How do you grip a surface where greasy side chains sit right beside charged ones? That is the problem posed by this site on an IS3 family transposase from Streptomycetaceae. Its loops and helices mix proline, leucine and tyrosine with arginine and glutamate, so a binder has to cover hydrophobic surface without leaving charges cut off from water and unpaired.

Target sequence: MPAPRKYPDELRERAVREVRSTGRPVTHVARDLGIHKEALRSWVRQAEADAGERDDRLTSSELEELKQLRKENAELRRANEILKAASVFFAQEIDRPRTRPSR

Starting nanobody (VHH): DVQLVESGGGLVQPGGSLRLSCVASGFTFSDYAMGWVRQAPGKGLEWVSDIFALGIATYADSVKGRFAISRDNAKNTLYLQMNRLKPEDTAVYYCARHSGDDDDPEVRYIDIAGQGTQVTVSS

This is the structural model for those sequences.
């Protein structure tokens, strides 16, 4: 069997527009357009988030920013571990006991 | 009883044209995305074209510009117009109905296919 495929972007965009412009129930539009109802429901919720009409889901822009911030956080944590290791080394060099050599 | 019956295949010379038909029964045809897949001798199934609502169609790169998918919901019939046929287009062509996956709703798979119609492109 050929690999499963996703719905084309044009269909997704037009289906969402149909729901939002007409107010028809998601289940009715999905049936009429041959789309799985949960897929259309998810797309509509995302469009509402992107338009600022709901706050229980991140916008597409916010999701992209979150992905980027997570990548940067990982890079900064790695750099911090390197700096922390270097700082321990330097602290060991200046934190010598005043009365006896360190071991 | 769900059935898809393909027809319109045959022997044609390179550069020729054929029009495939697929008559559907046993389900509400207009509710489903439909498509064509093909199997060349000794090869696996290859996606050819899908058609969705609103006149939206997609094509494999190998057939884009040469093939045109269409449907007539009043006649429960899917079509594939094949132009400028090449020997590489030789295959059994299957009409296919798509279904969704409840666990991954944005993914579509073929749940029913017909018996196929043979297309042979040869001099």
């Amino acid at each position: 069997m050929p690999a499963p495929r996703k719905y084309p972007d044009e269909l997704r965009e037009r289906a969402v527009r149909e729901v939002r412009s007409t107010g028809r129930p998601v289940t009715h539009v999905a049936r009429d357009l041959g789309i799985h109802k949960e897929a259309l429901r998810s797309w509509v919720r995302q469009a509402e988030a992107d338009a600022g009409e709901r706050d229980d889901r991140l916008t597409s822009s916010e999701l992209e920013e979150l992905k980027q911030l997570r990548k940067e956080n990982a890079e900064l944590r790695r750099a911090n571990e390197i700096l922390k290791a270097a700082s321990v080394f330097f602290a060991q060099e200046i934190d010598r006991p005043r009365t006896r050599p360190s071991r | 009883d769900v059935q898809l019956v393909e027809s319109g295949g045959g022997l044609v010379q390179p550069g020729g044209s054929l029009r495939l038909s697929c008559v559907a029964s046993g389900f509400t045809f207009s509710d489903y995305a439909m498509g064509w897949v093909r199997q060349a001798p000794g090869k696996g199934l290859e996606w050819v074209s899908d058609i969705f609502a609103l006149g939206i169609a997609t094509y494999a790169d190998s057939v884009k510009g040469r093939f045109a998918i269409s449907r007539d919901n009043a006649k429960n019939t899917l079509y594939l117009q094949m132009n400028r046929l090449k020997p590489e287009d030789t295959a059994v062509y299957y009409c296919a109905r798509h279904s969704g996956d409840d666990d991954d709703p944005e993914v579509r798979y073929i749940d029913i296919a017909g018996q196929g119609t043979q297309v042979t492109v040869s001099s």

All structures and binding effects here are model predictions, not experimental findings. Residues are numbered sequentially along each chain rather than by an antibody scheme. Every mutation is in the binder, and each mutant is built on and compared with the best design so far, the working design.

Does p.Ala53Gly reduce binding to the target?

Prediction: No, it increases it. Ala53 rests against the target's Leu33, at the end of a helix, whereas Gly53 makes a backbone-to-backbone hydrogen bond with that residue. Losing the methyl group probably lets the main chains draw closer. Elsewhere, binder Glu106 gains a backbone hydrogen bond with target Tyr7, and several packing contacts shift. The mutation is kept.

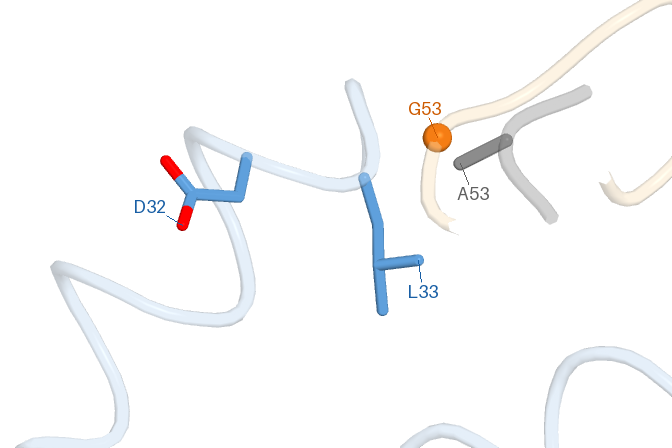
The p.Ala53Gly site, with the old side chain in gray, the new residue in orange and target Asp32 and Leu33 in blue. Each close-up shows one of several predicted models, with close polar atoms joined by dashes; a bond that most other predictions lack is treated as absent in the text.

After p.Asp50Tyr, how well does this nanobody bind?

Prediction: Probably far less well than before. Asp50 forms a salt bridge with the target's Arg5, and with tyrosine there the model cannot place the binder reliably. A bulky, neutral ring gives up the charge pairing and may also crowd the arginine. Asp50 stays.

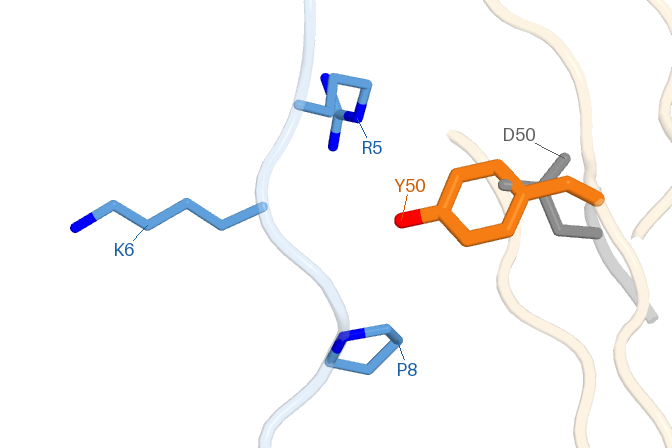
The p.Asp50Tyr mutation beside target Arg5, Lys6 and Pro8.

Is p.Pro105Gln an improvement on the working design?

Prediction: No, a long step backward. Pro105, in the binder's long third antigen-binding loop, lies against target His36, Glu38 and Ala39. The glutamine mutant has no convincing bound arrangement. Its polar amide may be a poor substitute for proline's hydrocarbon surface, and the mutation is dropped.

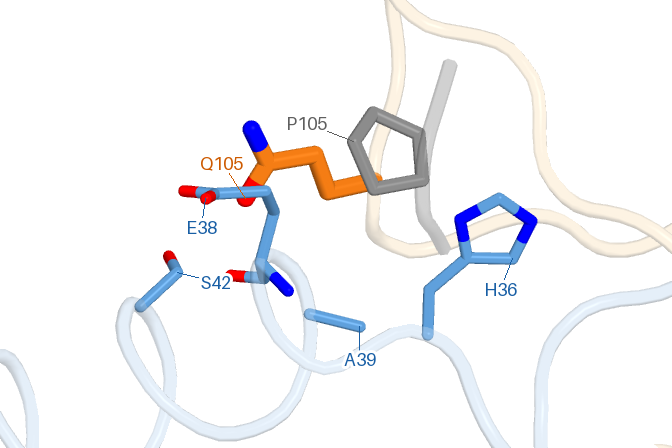
The p.Pro105Gln mutation with target His36, Glu38, Ala39 and Ser42.

Does p.Thr58Phe weaken binding?

Prediction: No, it strengthens it. Thr58 reaches only the target's Pro8, while Phe58 extends across Pro8, Glu10 and Leu11, where a loop runs into a helix. The broad ring plausibly buries more nonpolar surface, although binder Phe52 loses its own contact with Pro8. Phe58 joins the working design.

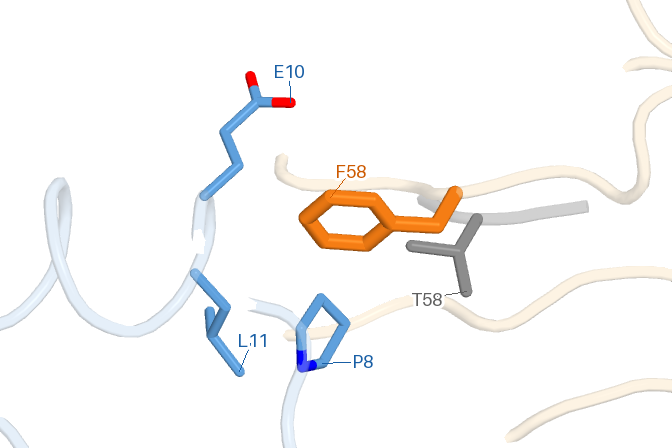
The p.Thr58Phe mutation with target Pro8, Glu10 and Leu11.

How well does the nanobody bind after p.Phe52Leu?

Prediction: Probably much less well. Phe52 sits among target Tyr7, Leu11 and Ile35, and the leucine mutant yields no dependable complex. Leucine is also hydrophobic, so this cluster seems to need the size or flat shape of the ring. Phe52 is retained.

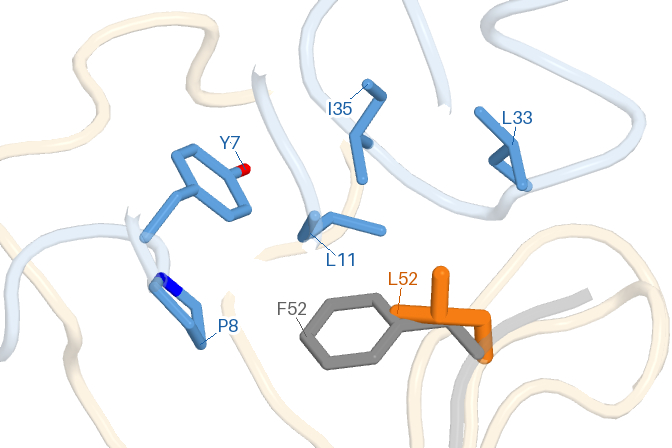
The p.Phe52Leu mutant laid onto the working design's pose, with target Tyr7, Pro8, Leu11, Leu33 and Ile35.

Would p.Leu54Trp/p.Phe58His improve on the working design?

Prediction: No, it is a large step backward. Leu54 touches target Glu18 and Leu33, and Phe58 covers target Pro8, Glu10 and Leu11. With both replaced, the binder's placement becomes uncertain. Tryptophan may be too large or histidine too polar, but the effects cannot be separated. Neither is kept.

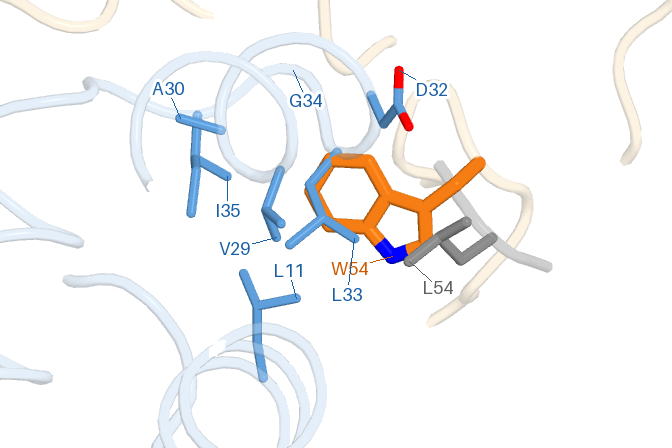
The p.Leu54Trp mutation laid onto the working design's pose, near target residues including Leu11, Leu33 and Ile35.

Does p.Ala33His reduce binding to the target?

Prediction: Yes, it reduces it sharply. The binder's Ala33 only grazes the target's Leu33 and Gly34, and histidine leaves the model without a trustworthy complex. A light contact need not mean spare room, and an imidazole ring probably does not fit here. Alanine stays.

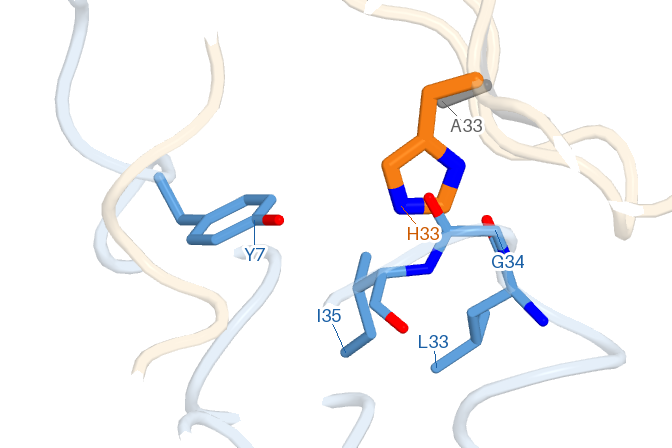
The p.Ala33His mutant overlaid on the working design's pose, with target Tyr7, Leu33, Gly34 and Ile35.

After p.Pro105Phe/p.Arg108Tyr, how well does the nanobody bind?

Prediction: Probably better than before. Phe105 meets target His36, Glu38 and Ala39, just as proline does. At position 108, arginine holds a positive charge close to the target's Arg5. Tyrosine removes that charge, preserves the backbone pairing with Arg5 and adds a hydrogen bond to it. It also lies along target Arg5, Lys6 and Tyr7, though a hydrogen bond to the Lys6 backbone goes.

Nearby, binder Val107 gains contact with target Arg5, while binder Glu106 lets go of target Trp43. Relief of charge repulsion is an appealing explanation, but neither mutation is tested alone. Both carry forward.

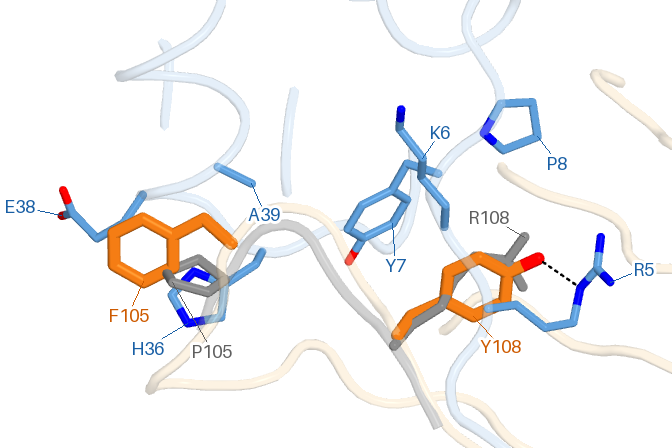
The p.Pro105Phe/p.Arg108Tyr mutations with target Arg5 through Pro8, His36, Glu38 and Ala39.

Is p.Phe58Ser an improvement on the working design?

Prediction: No, a step backward. Where phenylalanine spans target Pro8, Glu10 and Leu11, serine only brushes Pro8. Binder Phe52 picks up target Pro8 but loses Ile35, and binder Leu54 gains a backbone hydrogen bond to target Arg14. These adjustments apparently cannot replace the ring, so Phe58 stays.

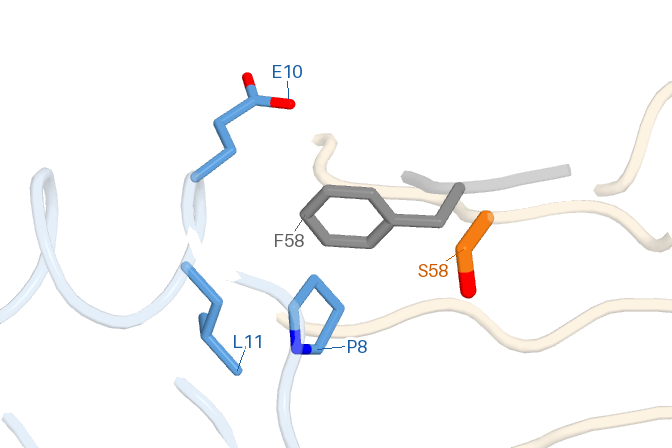
The p.Phe58Ser mutation beside target Pro8, Glu10 and Leu11.

Does p.Phe105Leu weaken binding?

Prediction: No, it strengthens it. Both side chains lean on target His36, Glu38 and Ala39, so the contacts do not explain the gain. Leucine may simply fit more comfortably while supplying the nonpolar tip that glutamine lacks. Leu105 enters the working design.

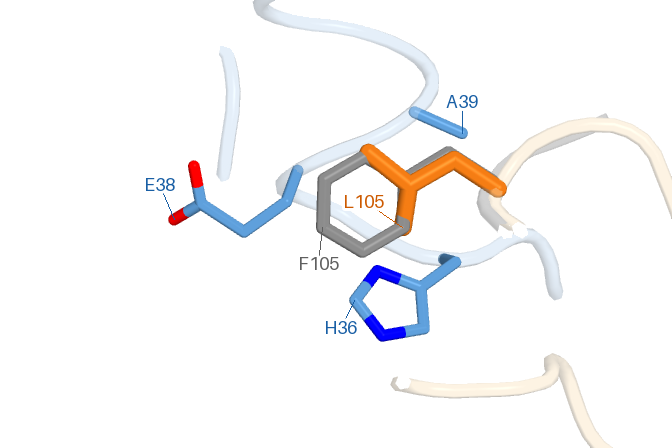
The p.Phe105Leu mutation with target His36, Glu38 and Ala39.

With Leu105 in place, how well does the nanobody bind after p.Phe58Ser?

Prediction: Probably less well than before. Serine again gives up target Glu10 and Leu11 and hardly reaches Pro8, which binder Phe52 again takes up. Seeing the same loss in two backgrounds supports the idea that the ring's coverage matters. Phe58 remains.

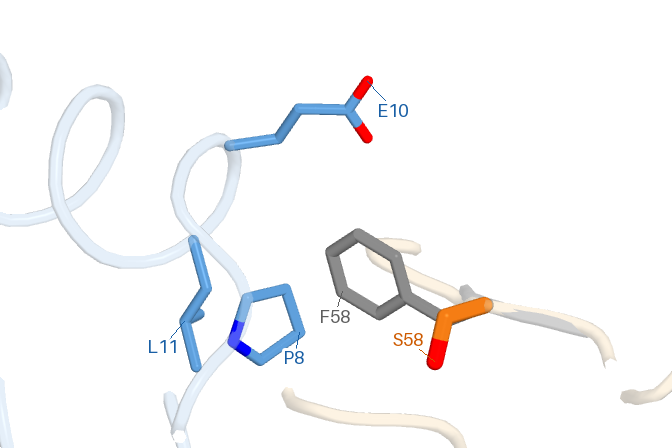
The p.Phe58Ser site, shown with target Pro8, Glu10 and Leu11.

Does p.Phe58Leu/p.Gly100Ile improve on the working design?

Prediction: No, it falls far behind. Leu58 holds on to target Pro8 but loses Glu10 and Leu11. Gly100 only skims target Tyr7 and His36, whereas Ile100 presses against target Ile35. Lost coverage at 58, a branched residue straining the loop at 100, or both could be responsible. The pair is discarded.

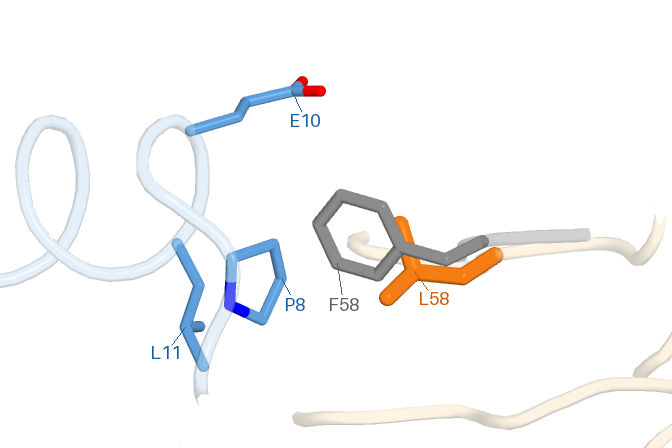
The p.Phe58Leu mutation with target Pro8, Glu10 and Leu11.

Does p.Ile56Glu reduce binding to the target?

Prediction: Yes, by a wide margin. Like isoleucine, glutamate lies against Leu11 and Arg14 on a target helix, but it makes no salt bridge with the arginine. An unpaired charge beside leucine is probably costly. Binder Phe58, Leu105 and Ile110 also lose contact with target Leu11, His36 and Pro2, respectively, though binder Ala33 gains a backbone hydrogen bond with target Gly34. Ile56 stays.

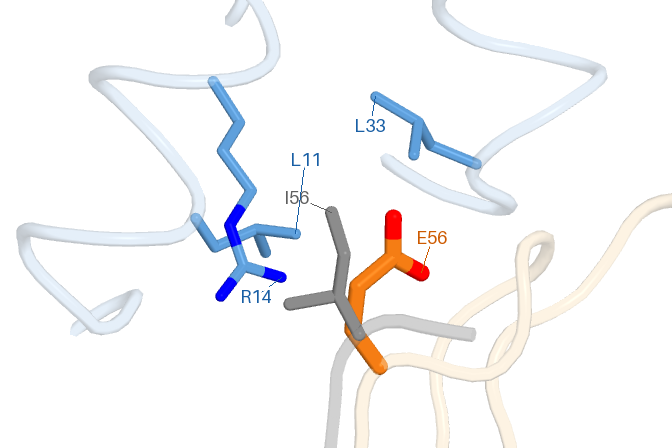
The p.Ile56Glu mutation with target Leu11, Arg14 and Leu33.

After p.Gly53Phe, how well does this nanobody bind?

Prediction: Probably far less well. Gly53 pairs its backbone with that of target Leu33, and with phenylalanine no credible bound structure emerges. Since even alanine ranks below glycine, a side chain here likely obstructs close approach. Gly53 is retained.

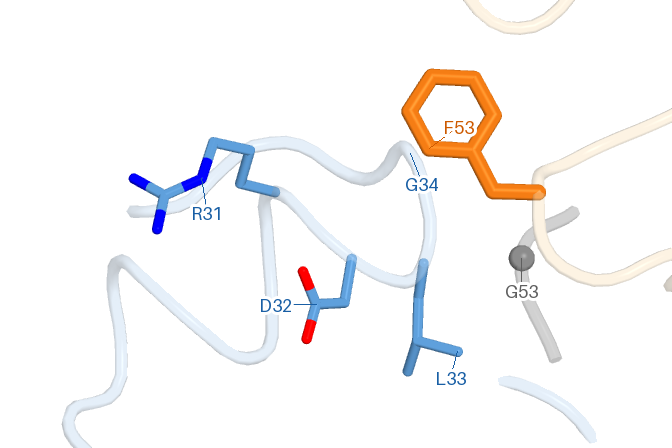
The p.Gly53Phe mutation beside target Arg31, Asp32, Leu33 and Gly34.

Is p.Gly100Gln/p.Val107Met an improvement on the working design?

Prediction: No, a major step backward. In place of glycine's faint contacts, Gln100 hydrogen bonds to the backbone of target Gly34, touches Ile35 and uses its own backbone to bond with His36. Met107 keeps valine's contacts with target Pro4, Arg5 and Lys6, and binder Ala33 gains a backbone bond with target Gly34.

These richer contacts do not account for the loss. The loop may depend on glycine's flexibility, but methionine could equally be at fault. Neither mutation is kept.

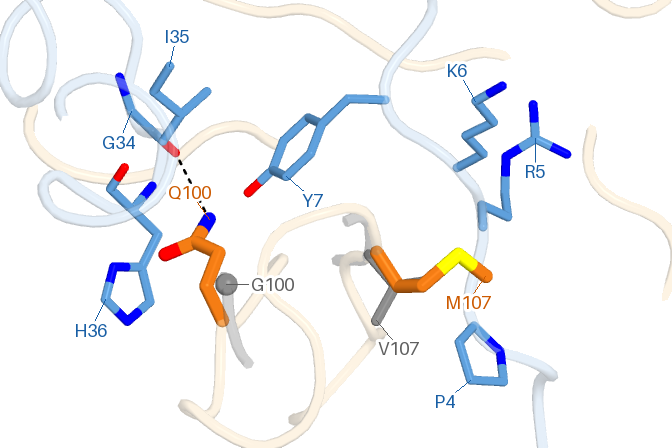
The p.Gly100Gln/p.Val107Met mutations with target Pro4 through Tyr7 and Gly34 through His36.

Does p.Glu106Asp reduce binding to the target?

Prediction: No, binding holds about level. Either acid pairs its backbone with target Tyr7 and forms a salt bridge with target Arg12, which probably explains why shortening the side chain matters so little. With no clear gain, the working design keeps Glu106.

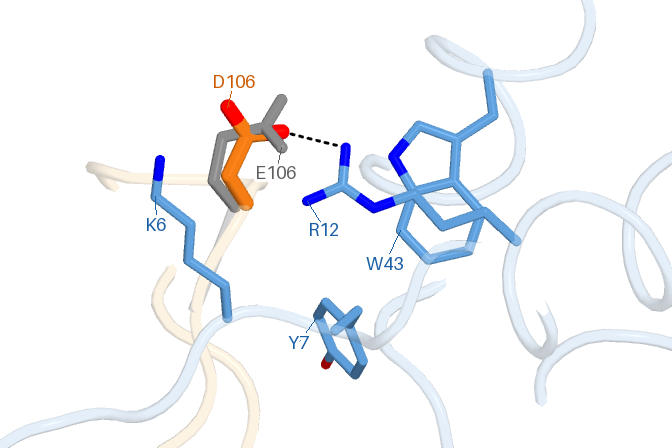
The p.Glu106Asp mutation with target Lys6, Tyr7, Arg12 and Trp43.

The best design in the series is p.Ala53Gly/p.Thr58Phe/p.Pro105Leu/p.Arg108Tyr. It ranks far above the starting nanobody in predicted binding, and its interface is modelled with confidence.

Final sequence: DVQLVESGGGLVQPGGSLRLSCVASGFTFSDYAMGWVRQAPGKGLEWVSDIFGLGIAFYADSVKGRFAISRDNAKNTLYLQMNRLKPEDTAVYYCARHSGDDDDLEVYYIDIAGQGTQVTVSS

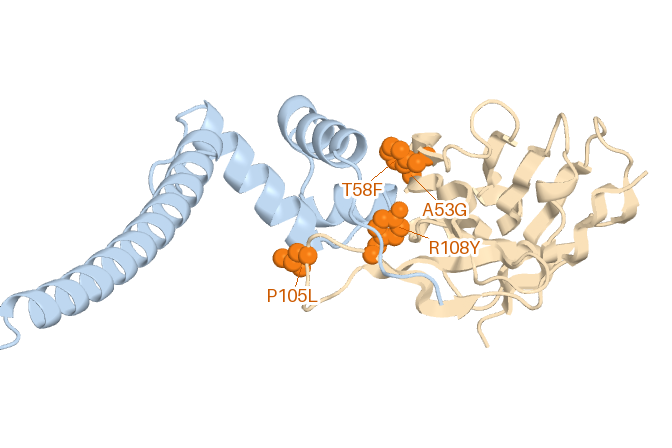
The whole final complex, with the target in pale blue, the binder in pale orange and the side chains that differ from the start as orange spheres.

So what does this target want from a binder? Along its N-terminal loop, the predictions favor backbone pairing supported by complementary charge. Binder positions 106 and 108 hydrogen bond to the main chain of target Tyr7 and Arg5. Binder Asp50 answers the charge of Arg5, and either acid at 106 serves target Arg12. The preferred design has neutral tyrosine in place of arginine at 108, although that change is only seen alongside another.

Around the target's Pro8, Leu11 and Ile35, the predictions favor hydrophobic cover, with phenylalanine at binder positions 52 and 58 and isoleucine at 56. Against target His36, Glu38 and Ala39, they favor a nonpolar residue at 105, with leucine ahead of phenylalanine. Where the binder approaches target Leu33 and Gly34, they favor small residues: glycine at 53 and alanine at 33. Glycine also looks safest at 100, though that evidence comes only from double mutants.

The predictions argue against adding bulk at 33 or 53, trading the acid at 50 for a ring, shrinking the rings at 52 or 58, and placing an acid at 56 or a polar amide at 105.